# Substitutions in a minibinder against YdeA

The target is the bacterial putative protease YdeA.

Target sequence: MVTVGGNTWNNDYKKLLHLIKTAFQNNIPVGAICGAVDYLAKNGFLNHYNHTGNSVDAWKGYENYHAKSSFFQQQAVTDKNLVTANGTAPIEFTHLILELIEFDTSENIKKMMYMYKHGFYKYCEKYGNPFR

Starting binder sequence: SLEELEPFLPPPDDDDDGGPGPVLVIVGANAPNPETAREVNQLVGRILRERGFAVIDVPPPVADDDDDRPMDVELIVAVSPAALRRRRR

A model of the two together, with the target as the first chain:
């Protein structure tokens, strides 16, 4: 049950920090949303990136966060290999992740995200029925 | 497990065979939006799985002692089909 990983995750925390650091060092695409952005801020990963998150004011006491001037009040922000988003923005987050990794053409990604945001019937009104 | 993740990060040194490398998605499990992890997994995770990416979902850590600690996070790692083929022997 528990938490079999109960104390395992504390040991894996050092590995998580290492994985994240390695991803930034190797320019691997990274997406962080909601509390994950707080985690990046607290550990100093946002200082060279334009970004967003739940609330920059919540980071006021974070000794390792020095990038308030790079915080943007948008649902999601991409800068270099990093996408950040607030907790209300999973659709916007997913959109930017798919663009960042070049998952498909930007037009196809846009259509896909439009469908998830507005639903199938609104999609068909705009783009036609893909199933006929 | 975490050991399955390490071969995908960082990419092999001087590997010039193309194909999309891994992508690291980190989701916070803390309030006020506990639903966000499920929504991200249902969107980015589902989309990537349908295109053959291996999507690995690492659950958030459990609460520790009274020390200051990093916030609980959930990790989703997605690896392209090309990278998976390279790992096979």
């Amino acid at each position: 049950m528990v938490t079999v990983g109960g104390n395992t995750w504390n040991n894996d925390y050092k590995k998580l920090l290492h994985l994240i650091k390695t991803a930034f060092q190797n320019n691997i695409p990274v997406g962080a949303i909601c509390g994950a952005v707080d985690y990046l801020a607290k550990n100093g990963f946002l200082n060279h990136y334009n970004h967003t998150g739940n609330s920059v004011d919540a980071w006021k006491g974070y000794e390792n966060y020095h990038a308030k001037s790079s915080f943007f009040q948008q649902q999601a922000v991409t800068d270099k290999n990093l996408v950040t988003a607030n907790g209300t923005a999973p659709i916007e987050f997913t959109h930017l992740i798919l663009e960042l990794i070049e998952f498909d053409t930007s037009e196809n990604i846009k259509k896909m995200m439009y469908m998830y945001k507005h639903g199938f019937y609104k999609y068909c009104e705009k783009y036609g029925n893909p199933f006929r | 497990s975490l050991e399955e993740l390490e071969p995908f990060l960082p990419p092999p040194d001087d590997d010039d065979d193309g194909g999309p490398g891994p992508v690291l998605v980190i989701v916070g499990a803390n309030a006020p939006n506990p639903e966000t992890a499920r929504e991200v997994n249902q969107l980015v995770g589902r989309i990537l799985r349908e295109r053959g990416f291996a999507v690995i979902d690492v659950p958030p850590p459990v609460a520790d002692d009274d020390d200051d600690r990093p916030m609980d996070v959930e990790l989703i790692v997605a690896v392209s089909p090309a990278a998976l083929r390279r790992r096979r022997r």

All structures and outcomes are computed rather than measured, with each effect drawn from a comparison of predicted interfaces.

## 1. L5P+E39R+L48A+D64E

Predicted affinity following L5P+E39R+L48A+D64E turns out far lower than that of the starting binder. The variant cannot be placed reliably on the target. In the starting binder, Leu5 in the first helix grazes target Leu19, Glu39 and Leu48 in the second helix rest against target Pro90 and Phe103, and loop residue Asp64 has no lasting partner. Proline can disrupt a helix and alanine offers less hydrophobic surface than leucine, but the individual effects cannot be separated.

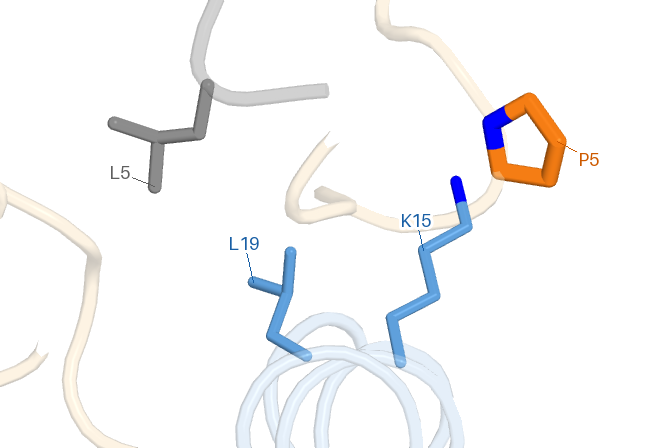
L5P near target Lys15 and Leu19, overlaid on the earlier pose, with the old side chain gray, the new one orange and target residues blue. The close-ups each come from a single predicted structure, whose polar contacts are dashed; the text goes by what most predictions agree on, which may be fewer bonds.

## 2. L24H+R69Q

According to the structural model, L24H+R69Q decreases binding. Leu24, in the binder's first strand, lies against target Ile20 and Val30 and forms backbone hydrogen bonds with Pro29 and Gly31. Histidine only brushes target Ile28 and Pro29. The binder shifts, and its Ile26 loses a backbone bond to target Ile33. Although the binder's new loop residue Gln69 reaches target Trp9, the weakened strand pairing probably matters more.

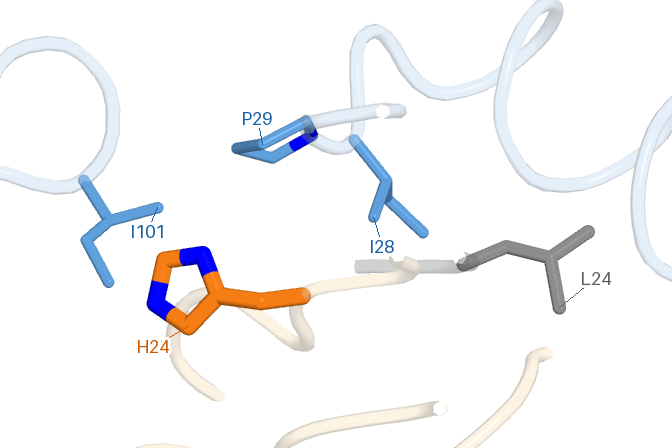
L24H with target Ile28, Pro29 and Ile101, the old binder overlaid on the new pose.

## 3. L24Q

In the L24Q variant, the binder's predicted hold on the target is much weaker, and no dependable binding arrangement emerges. This single substitution isolates position 24. In this arrangement, a polar amide appears to be a poor replacement for leucine against the target's hydrophobic Ile20 and Val30.

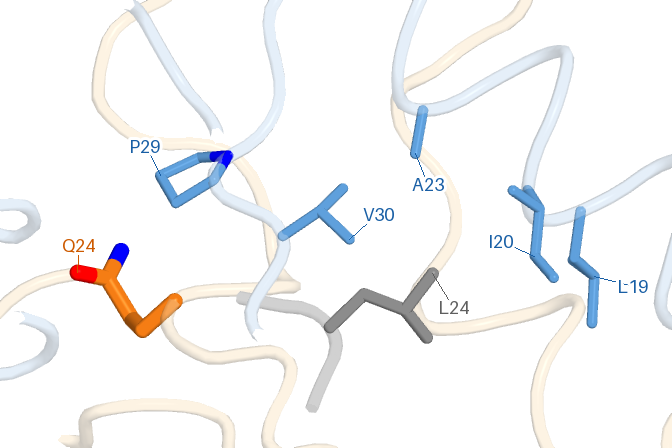
L24Q overlaid on the earlier pose, beside target Leu19, Ile20, Ala23, Pro29 and Val30.

## 4. P60I

The binder bearing P60I is predicted to outperform the starting sequence and becomes the best design so far. Pro60, in the second strand, lightly touches target Trp9, and isoleucine makes similarly light contact with target Leu16. The gains lie elsewhere: binder Val62 and Ala63 meet target Tyr13 and Trp9, and binder Arg51 hydrogen-bonds to the backbone of target Phe103, though binder Met71 leaves target Asp38. Isoleucine suits a strand better than proline and may help position its neighbours.

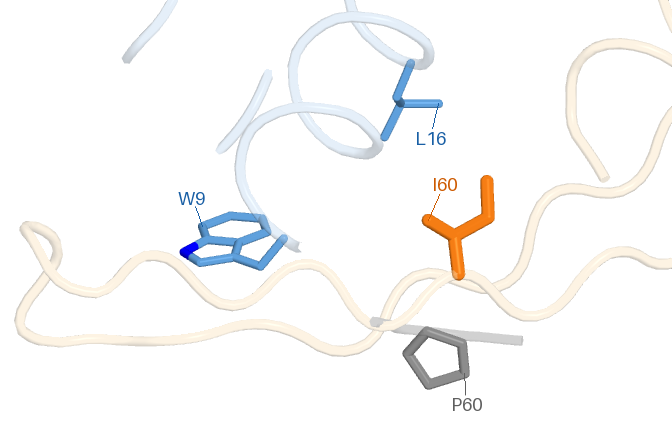
P60I with target Trp9 and Leu16.

## 5. I47E

Computed affinity following I47E is far below that of the best design so far. From the binder's second helix, Ile47 fits among target Leu98, Phe103, Met112 and Tyr116. Glutamate keeps the last two and hydrogen-bonds to Tyr116, but gives up Leu98 and Phe103. Binder Val62 and Ala63 also lose their aromatic partners. The hydrogen bond probably cannot repay the cost of placing a charge in this hydrophobic pocket.

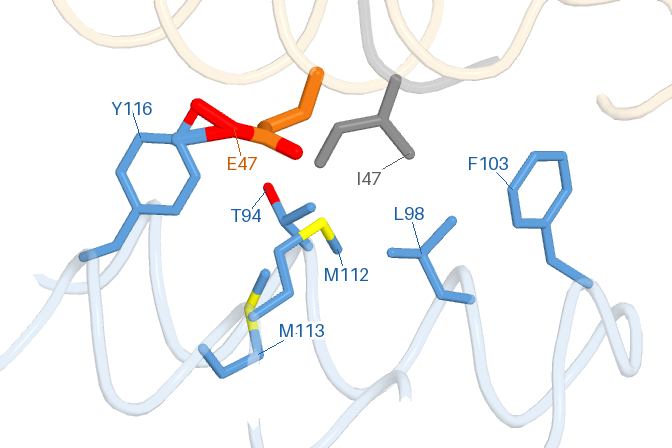
I47E among target Thr94, Leu98, Phe103, Met112, Met113 and Tyr116.

## 6. V27I+L75E

The model indicates that V27I+L75E greatly decreases binding. In the binder's first strand, Ile27 retains valine's contact with target Ile33. In the third strand, Leu75 sits against target Leu19, whereas glutamate finds no stable partner. The binder moves, separating its Asn33 from target Gly87 and its Val62 from target Tyr13. The new charge is the likelier cause, although the larger isoleucine could contribute.

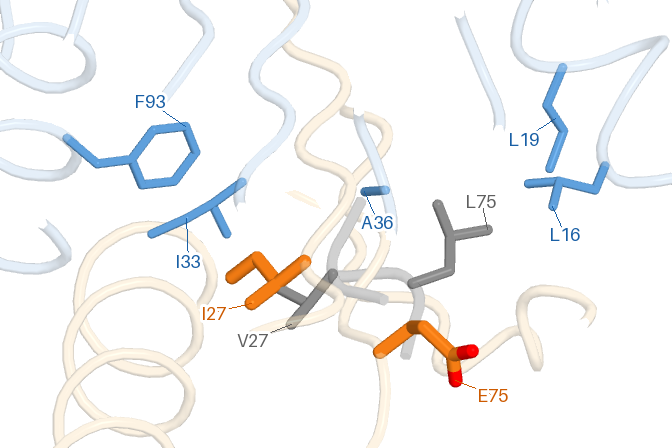
V27I+L75E with target Leu16, Leu19, Ile33, Ala36 and Phe93.

## 7. L9Y+P10Y+L24D+V40W

In the L9Y+P10Y+L24D+V40W variant, the modelled hold is about unchanged, and the P60I design is retained. The binder takes a different position, in which its Asp24 lacks leucine's packing and backbone bonds. Its loop residue Tyr9 extends the contact with target Leu19 to Thr22, Ala23 and Ile28 and adds hydrogen bonds to the target backbone, while Tyr10 trades target Asn26 and Ile28 for His18. In the second helix, Trp40 keeps target Ile33 and exchanges Phe93 for Cys34, Gly87 and Pro90.

The aromatic side chains may compensate for the lost leucine, so a polar residue at position 24 can be tolerated in a rearranged interface.

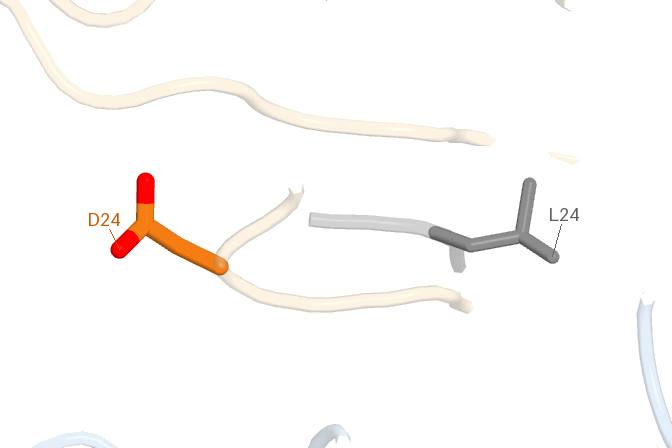
L24D, with the old binder overlaid on the new pose and no target residue near enough to draw.

## 8. V23A+G28N+L43G+D67N

The binder bearing V23A+G28N+L43G+D67N is expected to fall far short of the best design so far. In its first strand, Ala23 only skims target Pro29 and Ile101, which valine covers, and Asn28 contacts target Gly35 and Ala36 but lacks glycine's backbone bonds to Ile33 and Gly35. Glycine at helical position 43 abandons leucine's contacts with target Pro90, Ile91, Thr94 and Tyr116. Loop position 67 remains unengaged. The binder shifts, plausibly because both its strand and its helix lose support.

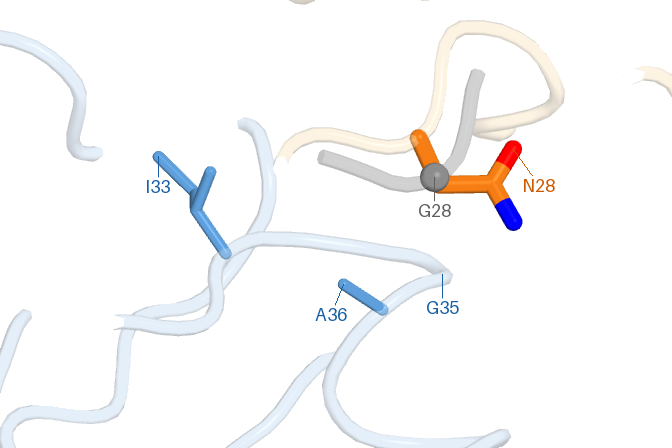
G28N beside target Ile33, Gly35 and Ala36.

## 9. E3A+L75E

Predicted affinity following E3A+L75E comes out lower. Alanine removes the salt bridge between Glu3, in the binder's first helix, and target Lys15. Glutamate at position 75 again loses target Leu19, although binder Leu5 and Leu24 now lie against that residue. Both designs containing L75E fare worse, which suggests a preference for leucine, but neither tests it alone.

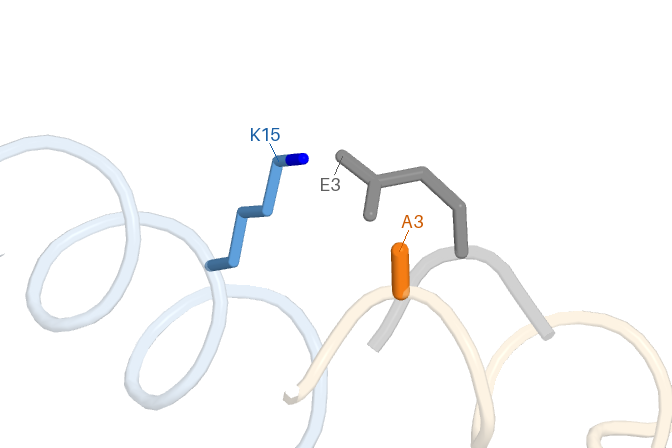
E3A beside target Lys15.

## 10. V25I+A63R

According to the model, V25I+A63R leaves binding essentially unaffected, and neither substitution is kept. In the binder's first strand, Ile25 meets target Phe93 just as valine does. Loop residue Arg63 still contacts target Trp9 but lacks the hydrogen bond made by alanine's backbone. The larger side chains find no new partners, which fits the outcome.

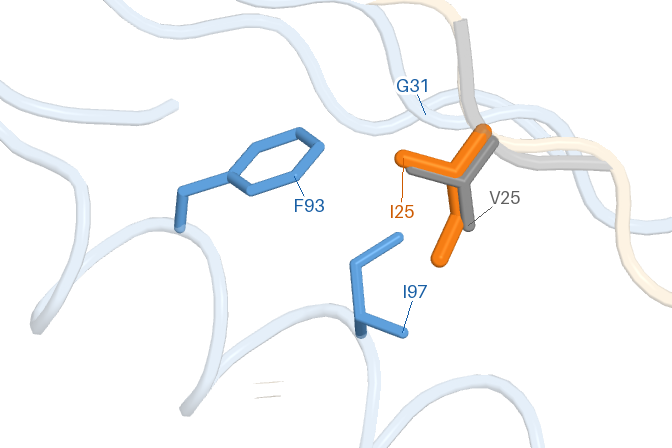
V25I with target Gly31, Phe93 and Ile97.

## 11. L9M+G19K+N33F+D67E

In the L9M+G19K+N33F+D67E variant, the predicted hold is stronger, and all four loop substitutions join P60I in the best design so far. Binder Met9 keeps target Leu19 and adds Thr22. Binder Phe33 retains asparagine's contacts with target Cys34 and Gly87 and extends to Thr88. Positions 19 and 67 of the binder have no consistent partner before or after. Broader nonpolar coverage is a reasonable explanation, though no single substitution can be credited.

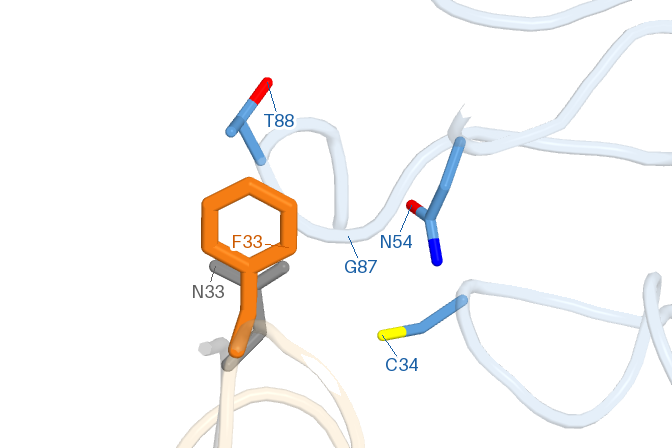
N33F with target Cys34, Asn54, Gly87 and Thr88.

## 12. T36W+V73Q

The binder bearing T36W+V73Q is predicted to underperform the best design so far. Thr36, in its second helix, nestles against target Ile33 and Cys34 and hydrogen-bonds to the backbone of Gly87. Tryptophan keeps none of this, and nearby binder Glu39 and Val40 lose contacts too. Position 73, in the third strand, merely swaps a faint contact with target Leu16 for one with Tyr39. The site around Thr36 seems too tight for an indole ring.

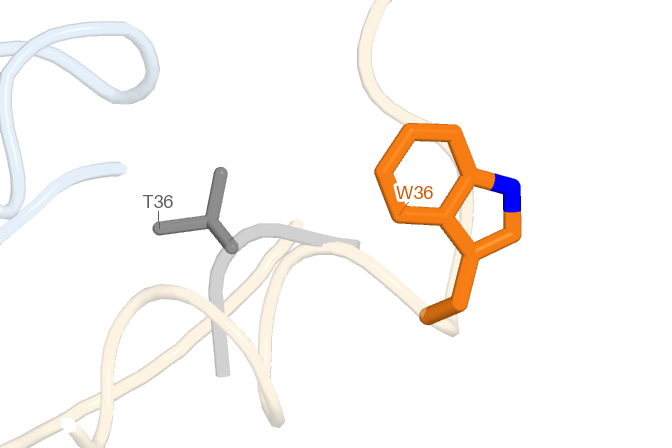
T36W, with the old binder overlaid on the new pose and no target residue within drawing range.

## 13. R51I

Computed affinity following R51I turns out lower. Arg51, in the binder's second helix, lies against target Phe103, hydrogen-bonds to its backbone and forms a salt bridge with Asp104. Isoleucine keeps the ring contact and adds target Leu98 and Met112, but can make neither polar interaction. Binder Phe33 also loses its contacts. At this edge of the pocket, extra hydrophobic packing apparently does not replace arginine's polar bonds.

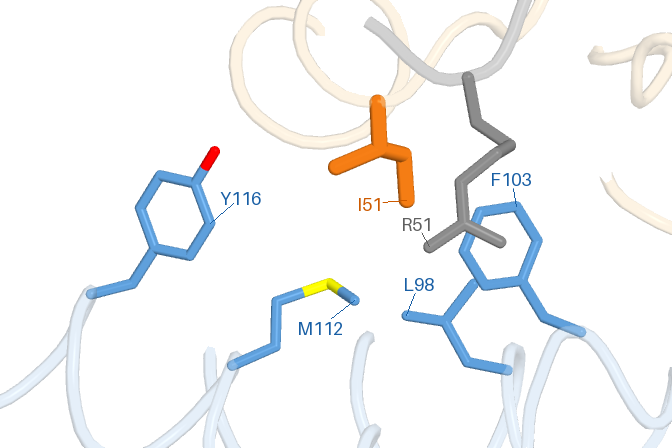
R51I with target Leu98, Phe103, Met112 and Tyr116, the old binder overlaid on the new pose.

## 14. P20A

The model indicates that P20A leaves binding about the same, and it is not carried forward. Neither proline nor alanine at this binder loop position engages the target persistently, so the interface probably has little to gain or lose.

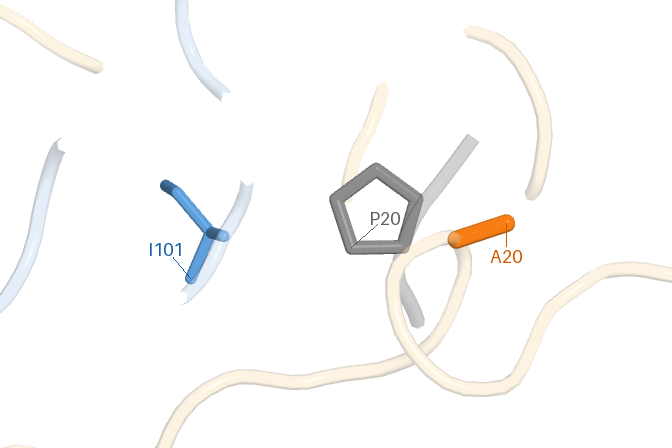
P20A with target Ile101.

## 15. E3Y+V25K+F33H+I60N

In the E3Y+V25K+F33H+I60N variant, the modelled hold is far weaker, and the binder's placement becomes uncertain. The substitutions remove the charge that pairs with target Lys15, put lysine where valine meets target Phe93, and make the residues facing target Cys34 and Asp12 more polar. A buried Lys25 could be especially costly, but the blame cannot be apportioned.

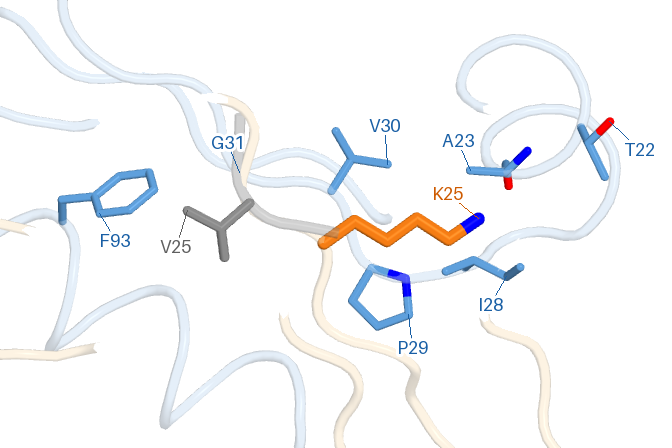
V25K overlaid on the earlier pose, with target Thr22, Ala23, Ile28, Pro29, Val30, Gly31 and Phe93.

## 16. G28A+P61V

The binder bearing G28A+P61V is predicted to outperform the best design so far, and both substitutions are kept. In its first strand, Ala28, like glycine, only grazes target Ile33 and Ala36. In the second, Val61 exchanges proline's contact with target Trp9 for a light touch on Asp12. Elsewhere, binder Leu24 gains target Ile97 and binder Ala29 gains target Ala36, while binder Val62 leaves target Tyr39. The substituted side chains explain little directly, and replacing glycine and proline may instead help the strands settle.

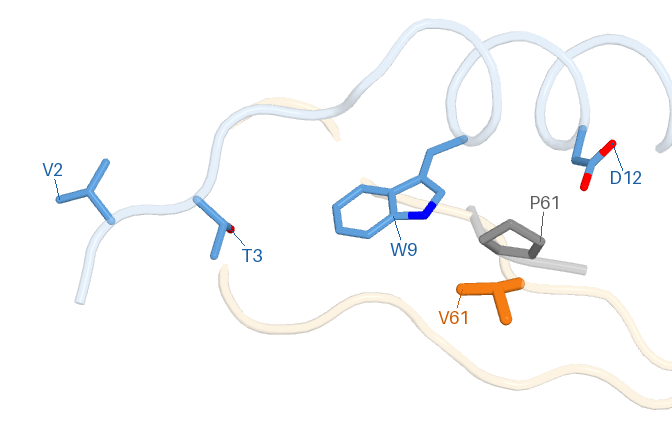
P61V with target Val2, Thr3, Trp9 and Asp12.

## What the predictions favor

The best design overall carries L9M+G19K+G28A+N33F+P60I+P61V+D67E. It has a confidently modelled interface and is predicted to bind far better than the starting sequence.

Final binder sequence: SLEELEPFMPPPDDDDDGKPGPVLVIVAANAPFPETAREVNQLVGRILRERGFAVIDVPIVVADDDEDRPMDVELIVAVSPAALRRRRR

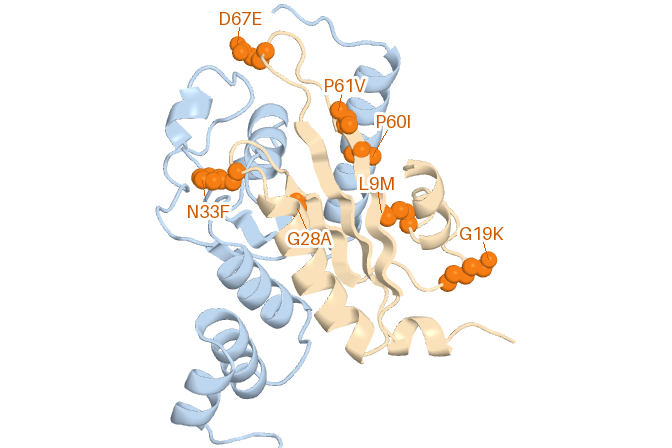
The final complex, with the target pale blue, the binder pale orange and side chains that differ from the start as orange spheres.

The predictions favor a binder strand that pairs with the target's backbone from Pro29 to Gly35. In the final model, binder Val25, Val27, Ala29 and Ala31 make these hydrogen bonds, in a register shifted from the start. Hydrophobic side chains at binder positions 24 to 27 cover target Leu16, Ile20, Phe93, Ile97 and Ile101. Strand-friendly residues are favored over proline at binder position 60, and possibly 61.

The binder's second helix supplies the other main surface. Small, polar Thr36 suits the site beside target Gly87, and aliphatic Val40, Leu43, Ile47 and Leu48 cover the patch from target Pro90 to Tyr116. At the margins, the favored interface pairs binder Arg51 with target Asp104 and binder Glu3 with target Lys15, and adds nonpolar contacts through binder Met9, Phe33 and Leu75.

The clearest substitutions to avoid in the binder are a charge at position 47, an uncompensated polar residue at 24 and the loss of arginine at 51. Combined substitutions also argue, less firmly, against bulk at 36, glycine at 43 and charges at 25 or 75.